Biochemist: The target is an ImmA/IrrE family metallo-endopeptidase from Betaproteobacteria, possibly a single domain of the protein. The binder is a nanobody, numbered sequentially along the chain rather than by an antibody scheme.
Target sequence: MISEQCGEFSEQYFLRGQRVAPVNQSDIEFYARRLCKLLQLNSKKHISVLEAIENLRAHHGIPLDLDPIEDEKWELYGIAEALCEPSTMTIVMPNTLYVRMAENDPEALFVLFHELGHIFLSHKPVLHFKRDTAAVQEEDSEWQADVFATAALQAIFPKGLPKQLNLF
Starting nanobody: EVQLVESGGGLVQPGGSLRLSCTASGMLDFIVKMGWYRQAPGNQRELAATIKYDGSANYADSVKGRFTISRDKNTVYLQMNSLKPEDTAVYYCHLLILNKSSSLDFYWGQGTQVTVSS
What does the site look like?

Structural biologist: It combines strands, helices and loops. Target Asp65 and Asp67 make one part acidic, while Ile69, Leu76, Tyr77, Leu83 and Val92 offer greasy surface, and Glu85 lies near Leu83. The starting nanobody reaches it with all three CDRs. Both the structures and the verdicts on binding here come from computation, not from experiment.

Biochemist: The first trial is Lys33Leu, in CDR1. What happens?

Structural biologist: Predicted affinity is much lower, so the starting design remains the current lead. Lys33 forms salt bridges with target Asp65 and Asp67 and a hydrogen bond to Thr90. Leucine has no charge to offer those acids, which probably hurts, though the variant has no reliable predicted placement to inspect.

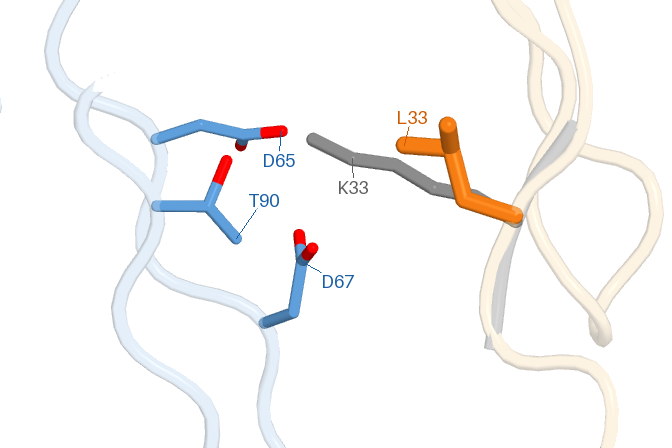
Lys33Leu, old side chain gray and new one orange, beside target Asp65, Asp67 and Thr90 in blue, with the variant laid onto the earlier design's pose. Throughout, dashed lines are the polar contacts of just the one model drawn; the text counts only contacts that most of the models share.

Biochemist: Next come four substitutions together, Asp29Thr/Tyr53Arg/Leu104Phe/Phe106Trp, spanning all three CDRs.

Structural biologist: The combination is expected to be a far weaker binder, and the lead stays. In the lead, Asp29 touches target Tyr77, Tyr53 packs on Ile69 and bonds to the backbone of Glu70, Leu104 fills in against Leu83, Cys84 and Val92, and Phe106 lies on Glu85. The new complex isn't predicted with confidence, so its contacts can't say which change is to blame.

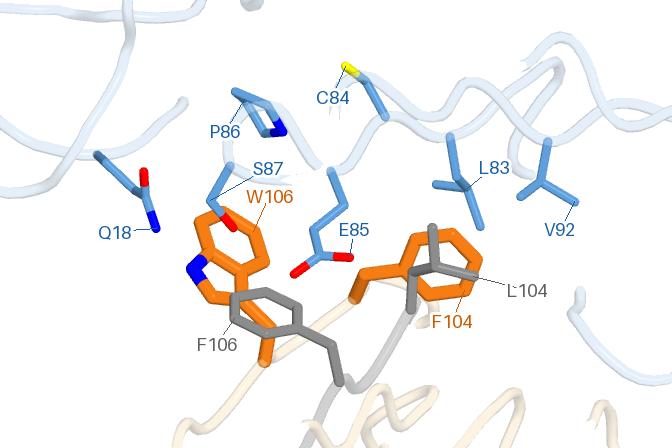
Leu104Phe and Phe106Trp near target Leu83, Cys84, Glu85 and Val92.

Biochemist: Then a CDR3 set: His94Ser/Leu96Thr/Leu98Asp/Lys100Tyr.

Structural biologist: It underperforms in silico by a wide margin and is dropped. His94 bonds to target Glu85 and packs on Thr88, Leu96 also meets Glu85, Leu98 sits on Trp74 and Tyr77, and Lys100 lies on Tyr77. Putting a charged aspartate where Leu98 meets two aromatic rings is a plausible problem, but the four effects are not separated and the new pose is unreliable.

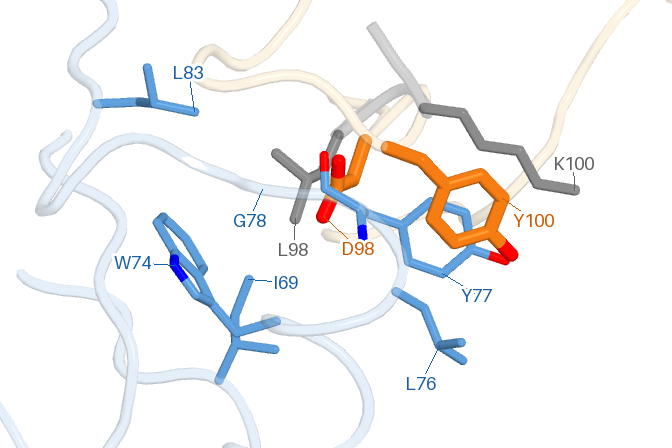
Leu98Asp and Lys100Tyr near target Trp74, Tyr77 and Leu83, with the variant laid onto the earlier design's pose.

Biochemist: What about Phe106Asn alone, late in CDR3?

Structural biologist: Predicted binding is much stronger, and this becomes the current lead. Phe106 only packed on target Glu85; Asn106 keeps that contact and adds hydrogen bonds to Glu85 and Ser87. A polar amide likely suits this polar spot better than an aromatic ring. Nearby, His94 gives up its bond to Glu85, while Val32 gains contact with Val92.

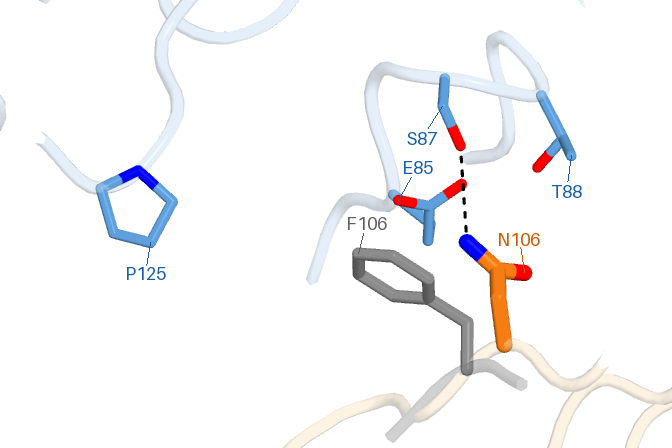
Phe106Asn near target Glu85, Ser87 and Thr88.

Biochemist: On that lead, the next trial is Phe30Arg/Lys100Ile/Ser103Leu.

Structural biologist: This one is computed to be unfavorable, so the lead is unchanged. Phe30 leaves target Ile69, Lys73 and Tyr77, and Arg30 instead forms a salt bridge with Glu75. Ile100 moves from Tyr77 to Glu75, and Leu103 gains Leu76 and Leu83. Elsewhere Tyr53 loses its bond to the Glu70 backbone and Leu98 its contact with Tyr77. The new salt bridge may not repay the lost packing, but no single substitution can be held responsible.

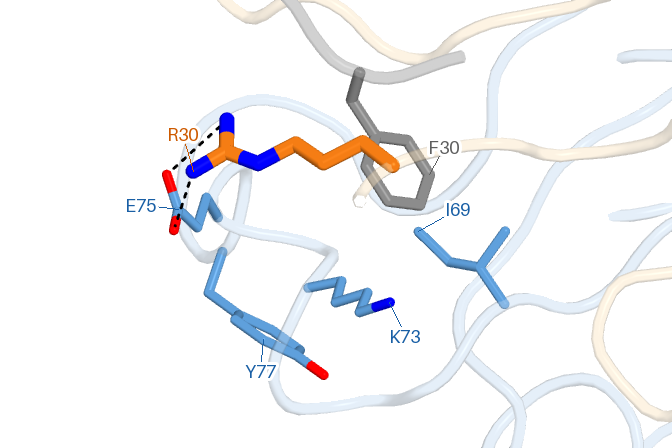
Phe30Arg near target Ile69, Lys73, Glu75 and Tyr77.

Biochemist: Now a milder-looking group, Asp29Ile/Tyr53Phe/Ser102Thr/Leu104Val.

Structural biologist: Mild or not, the predicted loss is large, and the lead holds. Ser102, in CDR3, bonds to the backbone of target Tyr77 and packs on Gly78 and Ile79; Leu104 covers Leu83, Cys84, Glu85 and Val92. Phe53 would lack the hydroxyl that Tyr53 uses to reach the Glu70 backbone, one possible contributor. With no dependable pose, the rest is open.

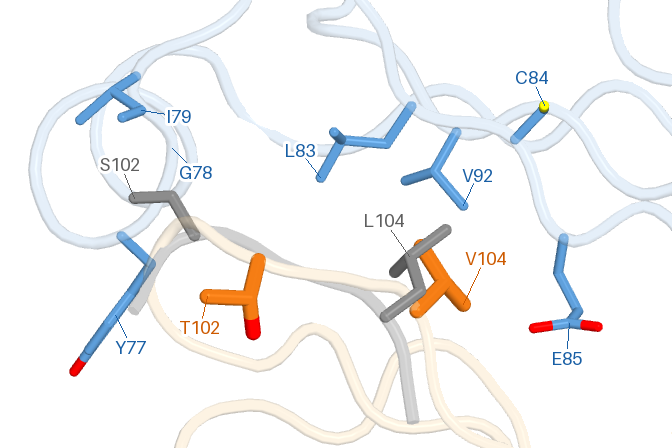
Leu104Val and Ser102Thr near target Tyr77, Ile79, Leu83 and Val92.

Biochemist: Position 102 again, this time by itself: Ser102Asp.

Structural biologist: Predicted affinity is lower, and the lead stays. Asp102 still pairs with target Tyr77, but backbone to backbone, while its side chain bonds to the backbone of Ala80. Packing on Gly78 remains and that on Ile79 goes. A larger, charged side chain is probably a poorer match here than small, neutral serine.

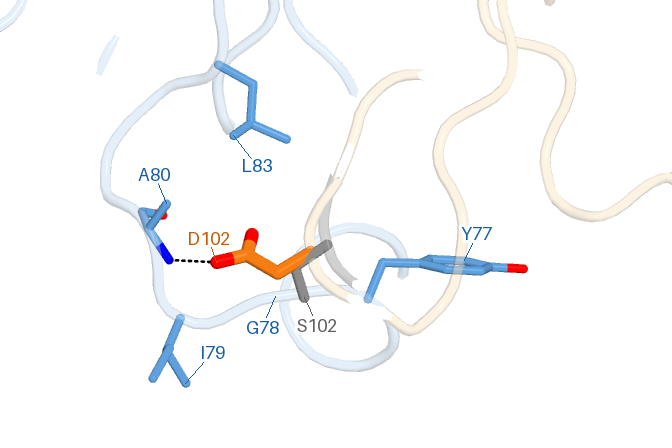
Ser102Asp near target Tyr77, Gly78, Ile79 and Ala80.

Biochemist: And Lys52Ser/Asn58Phe/Ser102Gly, two CDR2 changes with one in CDR3?

Structural biologist: In silico it falls far short of the lead, which is kept. Lys52 had salt bridges with target Asp65 and Asp67; Ser52 keeps only a hydrogen bond to Asp67. Phe58 gains packing on Arg57. Gly102, lacking a side chain, cannot make serine's bond to the Tyr77 backbone, which may matter, though the trial doesn't isolate it.

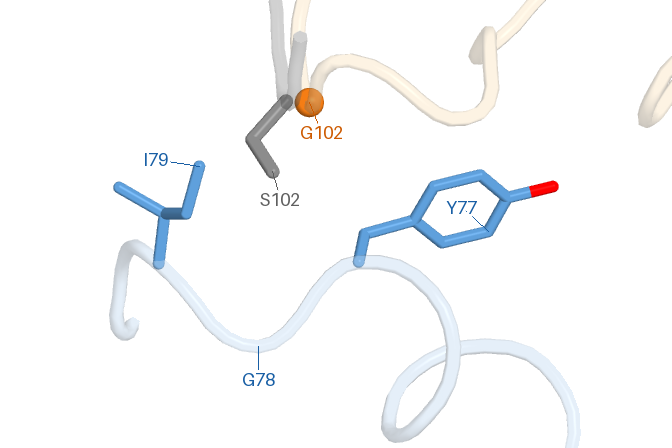
Ser102Gly near target Tyr77, Gly78 and Ile79.

Biochemist: The next set stays within CDR3: Leu98Val/Ser102Leu/Asn106Asp.

Structural biologist: It is expected to be a much weaker binder, so nothing carries forward. Asn106 bonds to target Glu85 and Ser87, and an aspartate there would bring a second negative charge up to Glu85, a likely penalty. The other two changes could also contribute, and the predicted complex is too uncertain to apportion blame.

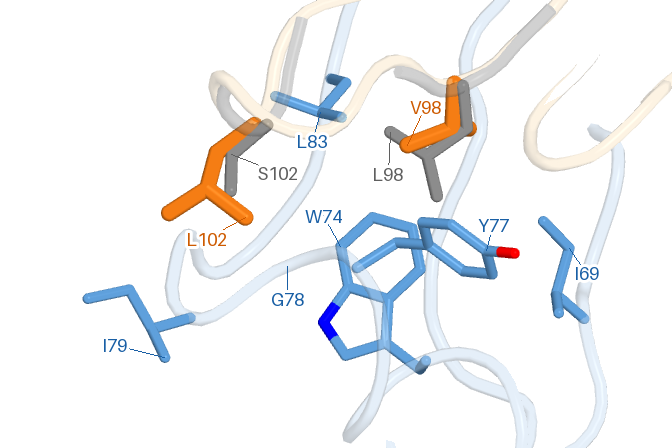
Ser102Leu and Leu98Val near target Trp74, Tyr77, Ile79 and Leu83.

Biochemist: How does Tyr53Trp in CDR2 do?

Structural biologist: Predicted binding is weaker, and the lead stands. Trp53 still packs on target Ile69 and adds contact with Glu70, but the hydrogen bond to the Glu70 backbone is gone. Tryptophan keeps the aromatic bulk without tyrosine's hydroxyl, which may account for the loss.

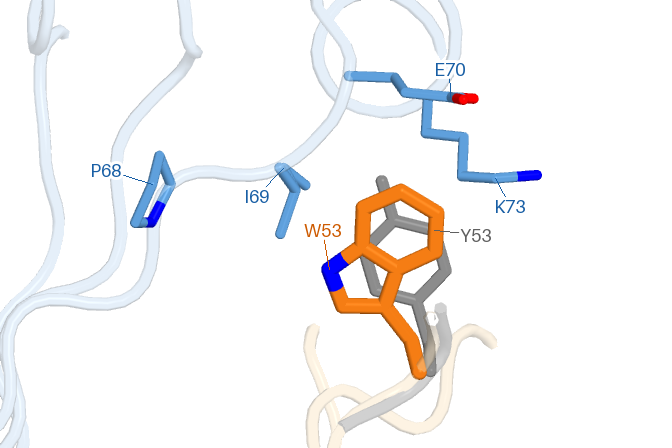
Tyr53Trp near target Pro68, Ile69, Glu70 and Lys73.

Biochemist: Then Asp29Leu/Ser102Asp/Ser103Thr/Leu104Phe.

Structural biologist: The set is computed to be highly unfavorable and is not kept. Ser102Asp alone was also unfavorable on this same lead, though less severely, so it may be part of the cause. How the other three contribute is unclear, as the model doesn't settle on a binding arrangement.

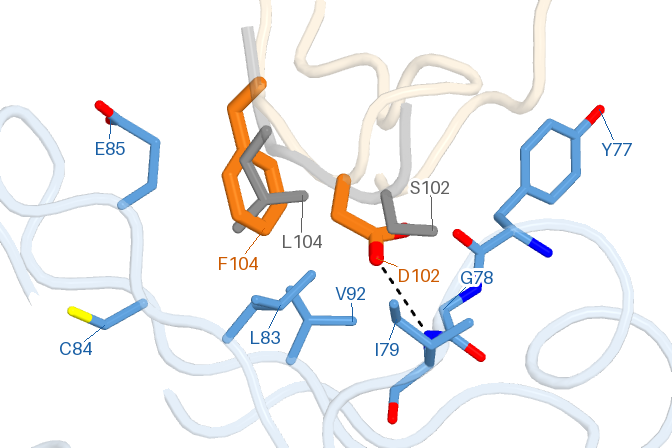
Leu104Phe and Ser102Asp near target Tyr77, Ile79, Leu83 and Val92.

Biochemist: What of Asp54Thr/Ala57Thr/Asn99Arg/Ser103Thr, spread over CDR2 and CDR3?

Structural biologist: The quadruple variant outperforms the lead in silico and replaces it. The contacts don't explain why. Positions 54 and 57 have no steady target contact before or after, Arg99 only grazes target Tyr77 as Asn99 did, and Thr103 does the same at Leu83. Val32 even loses Val92. The benefit belongs to the group, not to any one member.

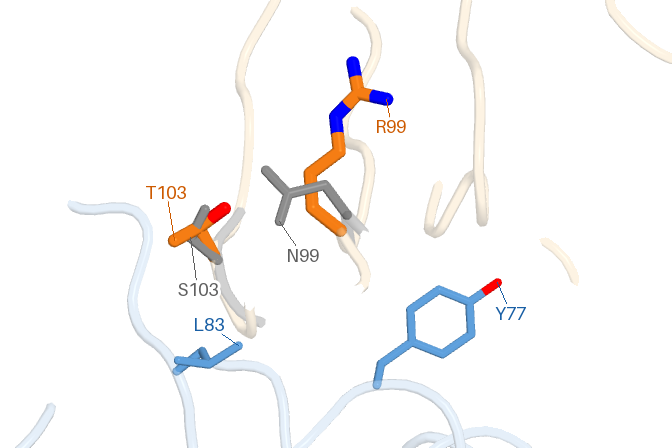
Asn99Arg and Ser103Thr near target Tyr77 and Leu83.

Biochemist: On this new lead, Lys100Leu is tried alone.

Structural biologist: Predicted affinity drops sharply, and the lead is retained. Leu100 still packs on target Tyr77, so its own contact doesn't account for the result. Its neighbors do change: Leu98 leaves Trp74, Ser102 loses a bond to the Ile79 backbone, and Leu104 leaves Glu85, while Val32 gains Asp67. Those losses may be the cost.

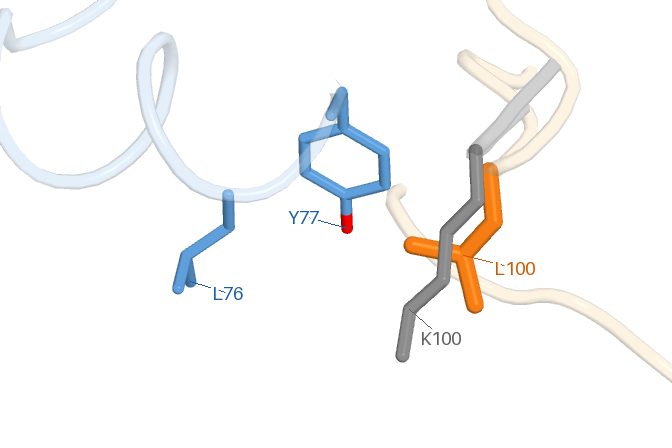
Lys100Leu near target Leu76 and Tyr77.

Biochemist: And Lys100Leu combined with two CDR2 changes, Lys52Ser/Asn58Phe/Lys100Leu?

Structural biologist: Together they are expected to make a stronger binder, and the triple variant becomes the current lead. Phe58 now packs on target Arg57, Gly61, Ile62 and Pro63, where a large aromatic ring plausibly suits the nonpolar surface. Leu100 touches Leu76 as well as Tyr77. Ser52 gives up Lys52's salt bridges but bonds to Asp67, and Lys33 loses its own salt bridge with Asp67 while gaining a bond to the Thr88 backbone. Since Leu100 alone did badly, its value appears to depend on its partners.

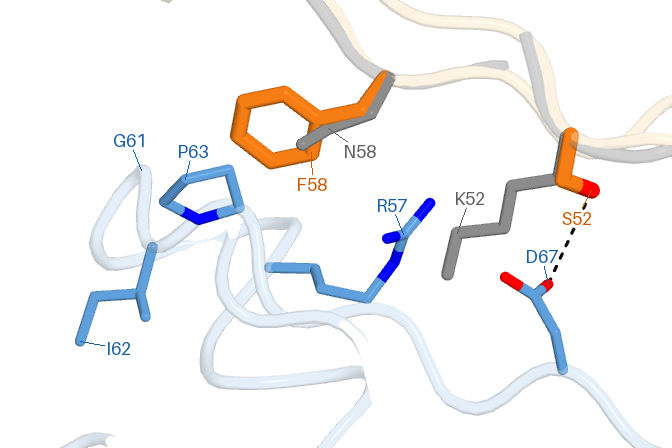
Asn58Phe and Lys52Ser near target Arg57, Ile62, Pro63 and Asp67, with the old binder laid onto the new pose.

Biochemist: Next, Val32Pro/Phe58Gln/Leu98Tyr.

Structural biologist: It trails the lead by a large predicted margin, so the lead is unchanged. Val32 packs on target Asp67 and Val92, Phe58 on the Arg57 to Pro63 patch, and Leu98 on Tyr77. Polar Gln58 would probably suit Ile62 and Pro63 less well, but the changes came together and the pose is not trustworthy.

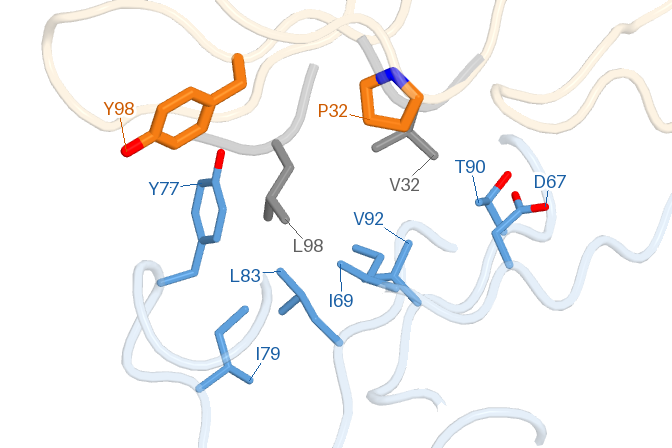
Leu98Tyr and Val32Pro near target Asp67, Tyr77, Leu83 and Val92, with the variant laid onto the earlier design's pose.

Biochemist: Last, Leu104Pro in CDR3.

Structural biologist: Predicted binding is far weaker, and the substitution is rejected. Pro104 holds on to target Leu83 but loses Cys84 and Glu85, perhaps because its smaller side chain covers less. Bonds from Ser52 to Asp67 and from Ser102 to the Tyr77 backbone also vanish, despite new packing by Phe30, Lys33 and His94.

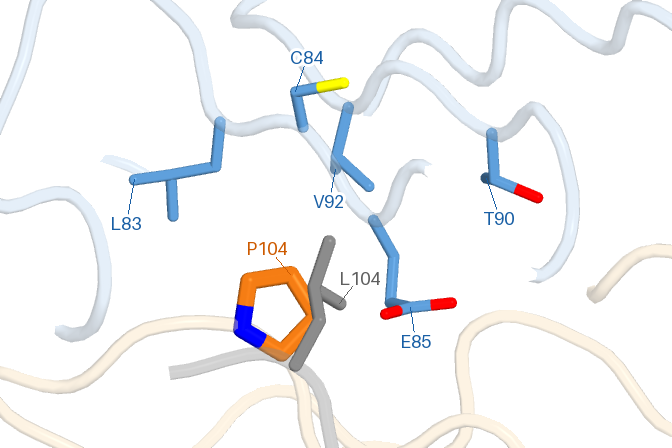
Leu104Pro near target Leu83, Cys84, Glu85 and Val92.

Biochemist: So which design ends up best?

Structural biologist: The one carrying Phe106Asn, then Asp54Thr/Ala57Thr/Asn99Arg/Ser103Thr, then Lys52Ser/Asn58Phe/Lys100Leu. Its predicted affinity is far higher than the starting design's.
Final nanobody: EVQLVESGGGLVQPGGSLRLSCTASGMLDFIVKMGWYRQAPGNQRELAATISYTGSTFYADSVKGRFTISRDKNTVYLQMNSLKPEDTAVYYCHLLILRLSSTLDNYWGQGTQVTVSS

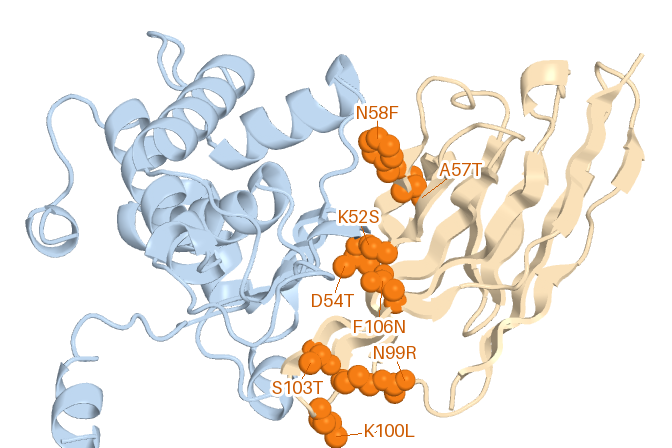
The whole final complex, target pale blue and binder pale orange, with the side chains that differ from the start as orange spheres.

Biochemist: What, then, does this target want from a binder?

Structural biologist: The predictions favor a positive charge at binder position 33, facing target Asp65 and its acidic neighbor Asp67. At 106 they favor a neutral polar side chain: asparagine beat phenylalanine on its own, while aspartate lost only as part of a group. Position 53 favors tyrosine, which pairs aromatic bulk with a hydroxyl; tryptophan alone was worse, and arginine and phenylalanine failed in company.

Position 102 favors small, neutral serine. Aspartate lost alone, and threonine, glycine and leucine lost in combinations. Leucine is favored at 104 against target Leu83 and Cys84: proline failed alone, valine and phenylalanine only in groups. Leu98, against Tyr77, is best left alone too, though every replacement there came with other changes.

A large aromatic at 58 looks promising over target Ile62 and Pro63, but it succeeded only alongside Ser52 and Leu100, and an earlier set containing Ser52 and Phe58 with Gly102 failed. Leu100 likewise needs the right company. What the predictions advise against is removing the charge at 33, adding charge at 102, or shrinking Leu104 to proline.